Designing a minibinder against RlpA

This site on the endolytic peptidoglycan transglycosylase RlpA, from Hyphomicrobiales, poses a mixed chemical problem. It consists mostly of loops, where hydrophobic side chains lie among arginines, acidic groups and exposed backbone. A binder has to cover nonpolar surface while compensating any polar groups it takes out of water.

Target sequence: MIRSTLGALAVLAWLAAAAQIARAETCRASFYGPESGHQTANGERFRPMGLSAAHRTLPFGTRLRVSANGRSVILRINDRGPFVRGRCIDLSLGAARALGIAGVAIVRLDHLH

Starting 80-residue minibinder: LNVGPRTIRRIIRLMMKTYGKPDIEKLLKAMAGAEITLVAVLPAEDPDDVNLKIKFEKDSGIYFTRYFDVPREEFLEALQ

A model of the two together, with the target as the first chain:
Amino acid sequence: MIRSTLGALAVLAWLAAAAQIARAETCRASFYGPESGHQTANGERFRPMGLSAAHRTLPFGTRLRVSANGRSVILRINDRGPFVRGRCIDLSLGAARALGIAGVAIVRLDHLH
Amino acid sequence: LNVGPRTIRRIIRLMMKTYGKPDIEKLLKAMAGAEITLVAVLPAEDPDDVNLKIKFEKDSGIYFTRYFDVPREEFLEALQ
């Protein structure tokens, strides 16, 4: 009778890996530039060509890896919004350009710390 | 659009109902003392919504503009 305990460990490892993949999220993103004003919701000066984003709920200072079009950037949440149904993140213009985004696009978000 | 302060407060309450009071309060705190104006009412993707262009501007001239989808019928009630 050879039933390997490796089978149970492999299933647990697979479930853990699946749980990690499930925490990566995809969502519709847009972007905004200097026309949206001088300041972000956390009170700092808006730098449109920087690497930042708006999110409705993530704490200010949250760092994300955002991926689209085979590219990725690391950015910081410093703003609130979008308050538009079906969109979850608004990128700074600099972030959007680095990702090759010219309109509304699907992005992947991975939390960093 | 030229709406009065009472209507602006009703719109803000609708935004809080739609997106959650804590999230809207964080936005308002960032622009504490800002004049809030309804710049435009635009079509939303969802036909049951309208899209509001809202400007927040401080006396110093610091501002930002944000867009809010809110339910159409509740927005129309806020205008009354």

Every structure and outcome here comes from computational prediction, with no assay behind it. Each round is compared with the parent, the best design so far, and mutations always refer to the binder.

Round 1 tests K58S in strand 2, where Lys58 only grazes target Gln39. The mutation is predicted to be neutral, and the parent stays. Ser58 has no steady contact with the target, suggesting that the lysine contributes little.

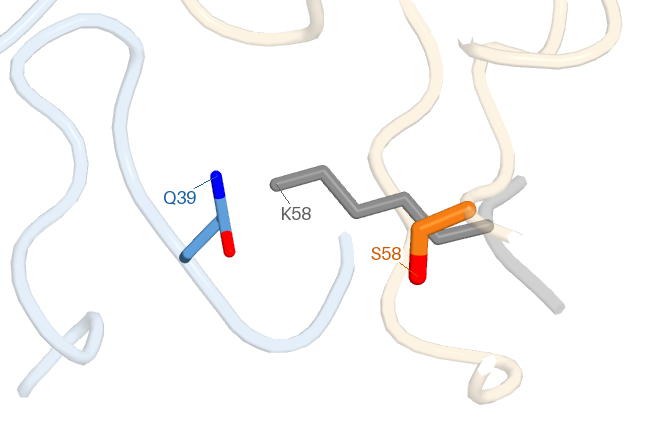
K58S near target Gln39, with the old side chain in gray, the new one in orange and the target residue in blue. Throughout, dashed lines are the polar contacts of just the one model drawn; a bond that most other predictions lack is treated as absent in the text.

Round 2 makes D23P in helix 2, where Asp23 lightly brushes target Arg56 and Thr57. The variant outperforms the parent in silico by a wide margin and replaces it. Pro23 rests against target Arg80 and Phe83. Binder Lys26 also gains contact with target Phe60 and Arg80, and the backbone of binder Ala30 hydrogen-bonds to target Gln39. Exchanging a strongly hydrated carboxylate for a small nonpolar residue probably lets the helix settle against the target.

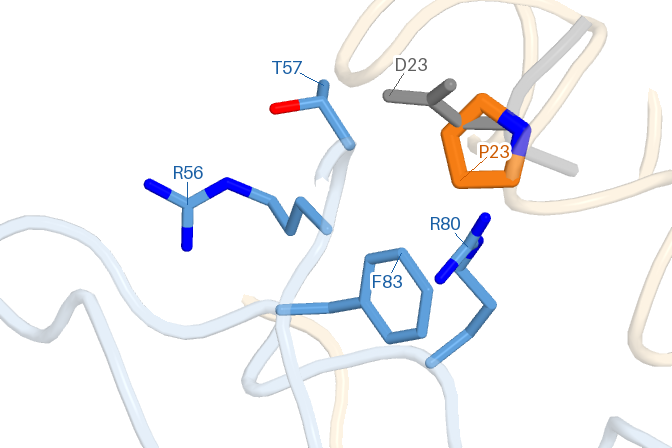
D23P with target Arg56, Thr57, Arg80 and Phe83.

Round 3 introduces L27E in helix 2, replacing a leucine that lies against target Phe83. This is predicted to be strongly deleterious and is dropped. The binder can no longer be placed confidently, so Glu27 has no contacts to interpret. Burying a charge beside an aromatic ring is a plausible cost.

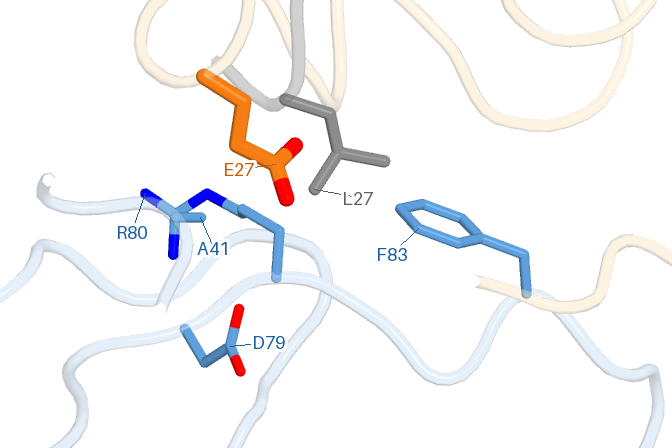
L27E with target Ala41, Asp79, Arg80 and Phe83.

Round 4 combines L27F/D49K. Leu27 touches target Phe83, while Asp49, in strand 2, lies against target Arg85 and forms a salt bridge with it. The pair is computed to be highly unfavorable and is discarded. No reliable bound arrangement emerges. The larger ring may crowd the interface, or the lysine may repel the arginine, but this round cannot separate the two.

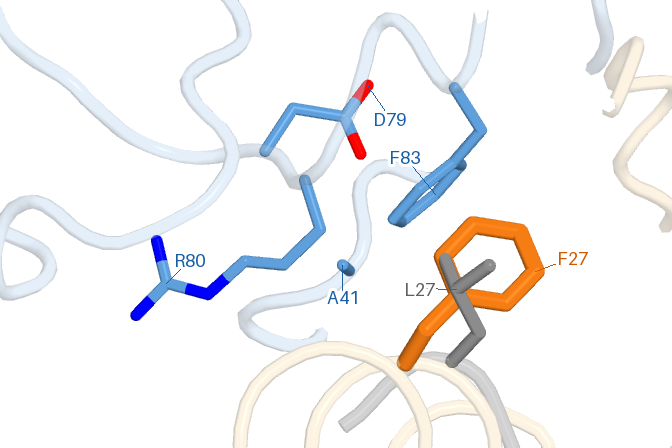
L27F with target Ala41, Asp79, Arg80 and Phe83.

Round 5 tests R66A in strand 3, where Arg66 forms a salt bridge with target Asp79. The variant greatly underperforms in silico, so the parent stays. Its position on the target becomes uncertain, which suggests that the charge pair helps anchor the strand.

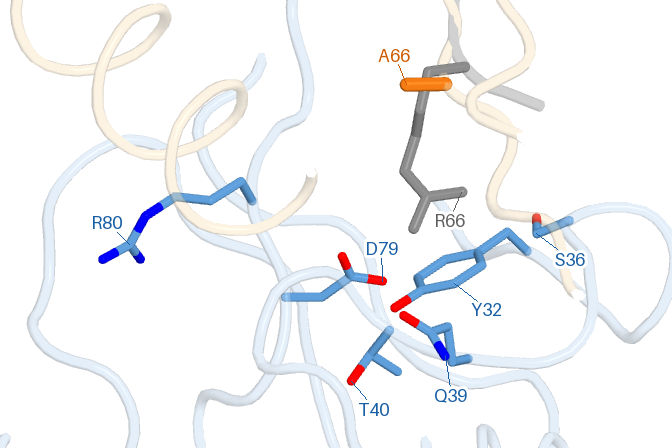
R66A with target Tyr32, Ser36, Gln39, Thr40, Asp79 and Arg80.

Round 6 makes T65F in strand 3, where Thr65 shares a backbone-to-backbone hydrogen bond with target Ser36. The mutation is predicted to be very harmful and is not kept. Phe65 retains that bond, and binder Pro23 gains contact with target Arg56, so the contacts do not explain the result. Perhaps this strand position suits a compact, beta-branched side chain better than a bulky ring.

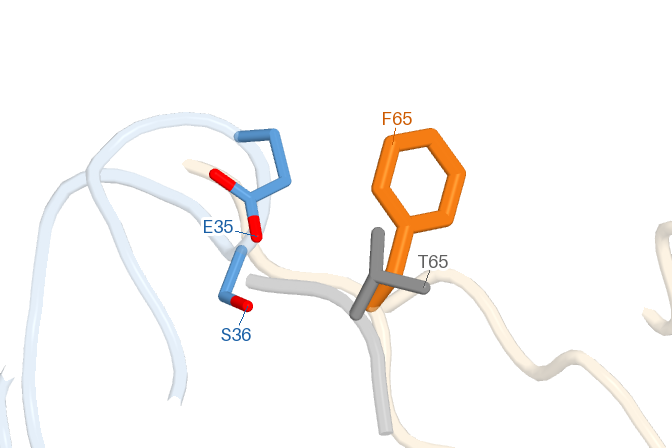
T65F with target Glu35 and Ser36.

Round 7 introduces R66E, reversing the charge that pairs with target Asp79. It is computed to be strongly unfavorable, leaving the parent in place. Again the complex cannot be modelled with confidence. Glutamate may repel the aspartate, although the alanine result suggests that losing the arginine is damaging enough.

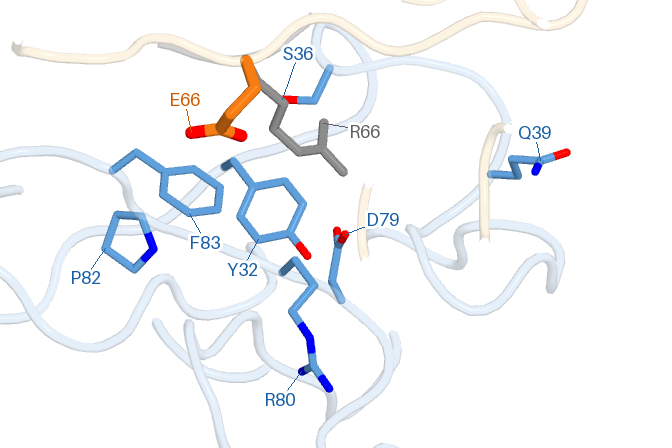
R66E with target Tyr32, Ser36, Gln39, Asp79, Arg80, Pro82 and Phe83.

Round 8 tests Y19W in helix 1. Tyr19 contacts target Arg56 and Phe83 and hydrogen-bonds to the latter's backbone. The mutation is predicted to be beneficial and joins D23P in the parent. Trp19 gives up the hydrogen bond but keeps both neighbors and also reaches target Val84 and Arg85. The broader ring's coverage of this loop probably outweighs the lost bond.

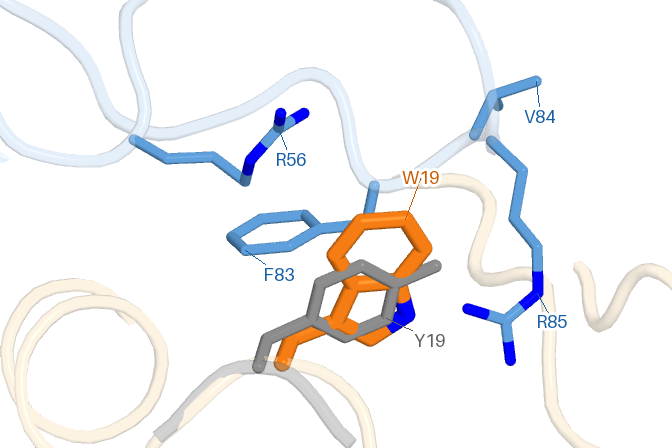
Y19W with target Arg56, Phe83, Val84 and Arg85.

Round 9 makes L27I, at a leucine that now touches both Arg80 and Phe83 of the target. The change is predicted to be harmless but is not adopted. Ile27 keeps both contacts, while binder Lys58 gains a hydrogen bond to target Gln39 and binder Phe64 meets target Thr40. An aliphatic side chain of the same size apparently does the same job.

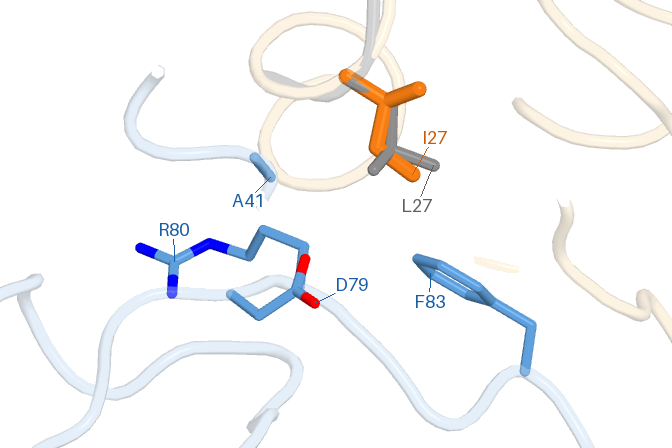
L27I with target Ala41, Asp79, Arg80 and Phe83.

Round 10 introduces D49S at the aspartate paired with target Arg85. The variant matches the parent in silico and is set aside. Ser49 has no steady target contact, and the salt bridge from binder Glu45 to target Arg87 also disappears. Both pairs seem dispensable, perhaps because water competes for them. Losing the Asp49 bridge alone is therefore unlikely to explain round 4.

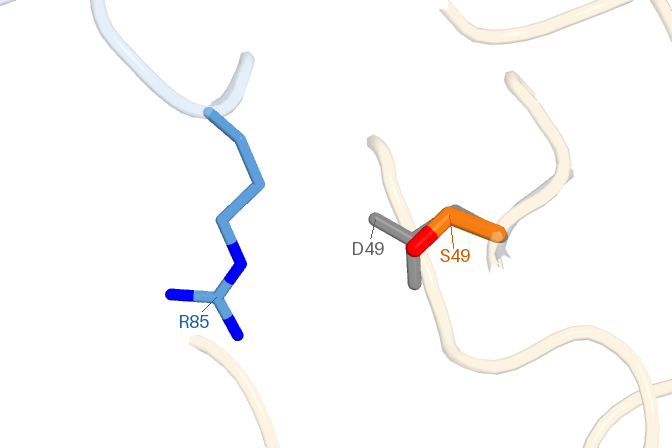
D49S with target Arg85.

Round 11 tests I62Q in strand 3, where Ile62 has only glancing contact with target His38 and Gln39. It is computed to be neutral, and the parent stands. Gln62 skims the same residues, suggesting a tolerant edge position. Binder Met31 gains contact with target Gln39, while binder Pro23 and Glu45 lose target Arg80 and Arg87, respectively.

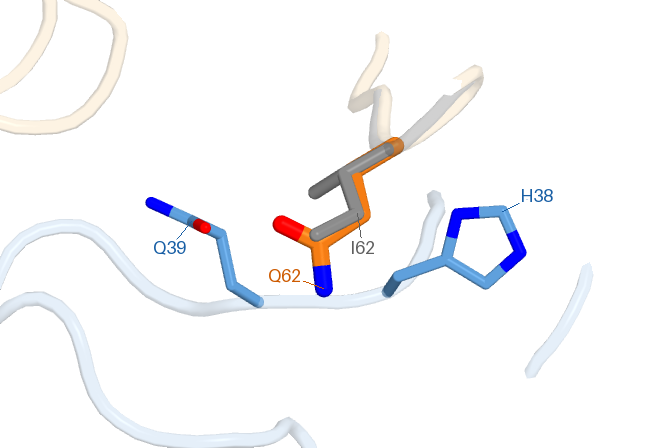
I62Q with target His38 and Gln39.

Round 12 makes P23A, replacing the proline that rests against target Arg80 and Phe83. The predicted effect is neutral, so proline stays. Ala23 holds only the Phe83 contact. The gain in round 2 may thus owe more to removing aspartate than to anything unique about proline.

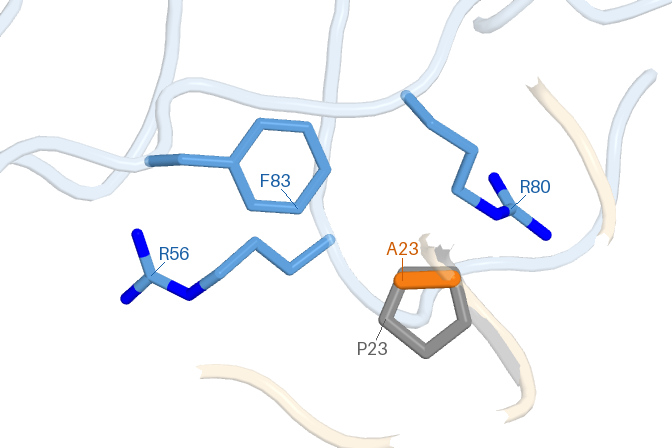
P23A with target Arg56, Arg80 and Phe83.

Round 13 combines L1M/T65I. Leu1, in the terminal loop, has no steady target contact, and Thr65 bonds through its backbone to target Ser36. Together the mutations are predicted to be harmless, and neither is carried forward. Met1 remains unengaged and Ile65 keeps the bond. Isoleucine is beta-branched like threonine, so shape may matter more here than the hydroxyl.

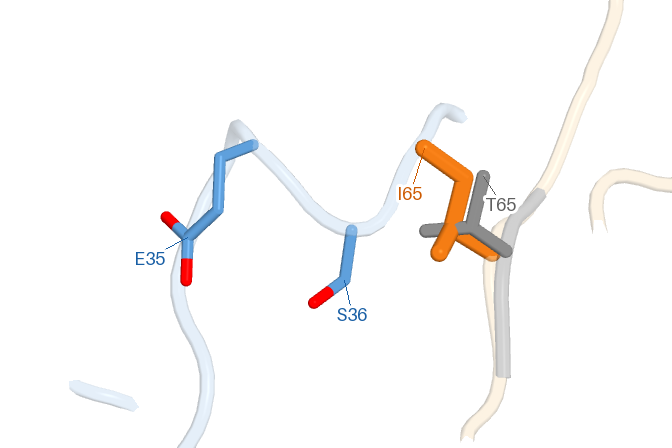
T65I with target Glu35 and Ser36.

Round 14 introduces F64S in strand 3, where Phe64 leans on target Gln39. The variant performs about as well in silico as the parent, which is retained. Ser64 only brushes target Ser36, Gly37 and Gln39. Elsewhere, binder Pro23 reaches target Arg56, and binder Met31 and Lys58 engage target Gln39. Binder Leu27, Ala30 and Arg66 lose their links to target Phe83, Gln39 and Ser36, respectively. These shifts may roughly cancel.

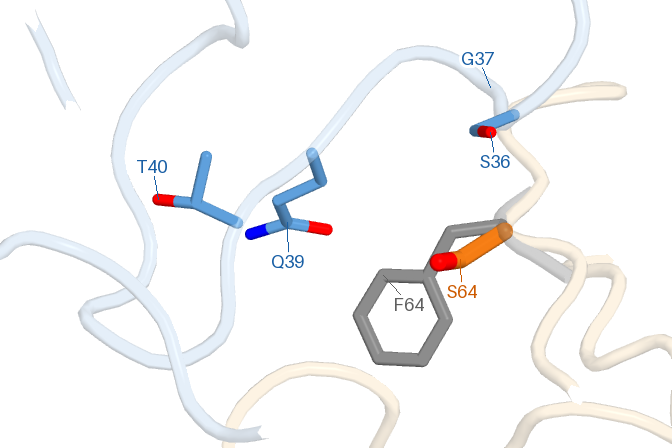
F64S with target Ser36, Gly37, Gln39 and Thr40.

Round 15 tests W19V/P23D. Trp19 spans target Arg56, Phe83, Val84 and Arg85, and Pro23 touches target Arg80 and Phe83. The pair is predicted to be severely deleterious and is dropped. Val19 still touches target Phe83 and makes a backbone hydrogen bond to target Arg56, with which Asp23 forms a salt bridge. Binder Ile62 and Arg66 gain contacts too, but binder Ile24 loses target Phe83, and binder Lys26 loses target Phe60 and Arg80. The new interactions apparently cannot replace the lost packing, though neither mutation is isolated here.

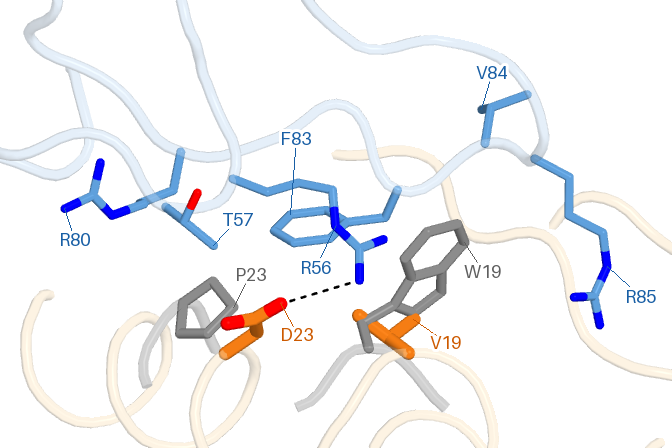
W19V/P23D with target Arg56, Thr57, Arg80, Phe83, Val84 and Arg85.

Round 16 combines K26D/F64M. Lys26, in helix 2, lies against target Phe60 and Arg80, and Phe64 touches target Gln39. The pair is computed to be favorable, and this variant becomes the parent. Asp26 keeps both neighbors and adds a salt bridge with target Arg80, while Met64 settles against target Thr40. Turning like charges into opposite ones may help, as may methionine's flexibility, but the credit belongs to the pair.

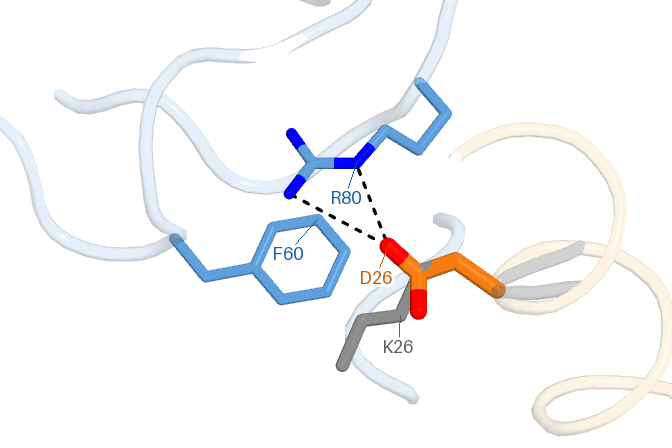
K26D with target Phe60 and Arg80.

The best design overall is the round 16 variant, Y19W/D23P/K26D/F64M, which far outperforms the start in silico and has a confidently predicted interface.

Final sequence: LNVGPRTIRRIIRLMMKTWGKPPIEDLLKAMAGAEITLVAVLPAEDPDDVNLKIKFEKDSGIYMTRYFDVPREEFLEALQ

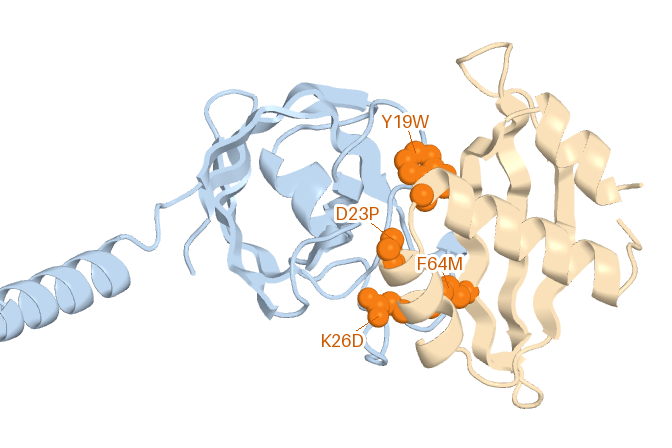
The final complex, with the target in pale blue, the binder in pale orange and side chains that differ from the start as orange spheres.

The predictions favor a binder that surrounds target Phe83 with nonpolar side chains: a broad aromatic at position 19, proline or alanine at 23, and leucine or isoleucine at 27, alongside binder Ile24 and Phe68. They also favor arginine at 66 facing target Asp79, on a strand whose Tyr63, Thr65 and Asp69 pair with the backbone of target His38, Ser36 and Phe83. Position 65 accepts threonine or isoleucine, and aspartate at 26, beside target Arg80, is favored together with methionine at 64.

Binder positions 49, 58 and 62 appear tolerant of the uncharged polar replacements tried. The changes to avoid, according to the predictions, are an acidic residue at 23 or 27, phenylalanine at 65, loss of Arg66, and the combinations L27F/D49K and W19V/P23D.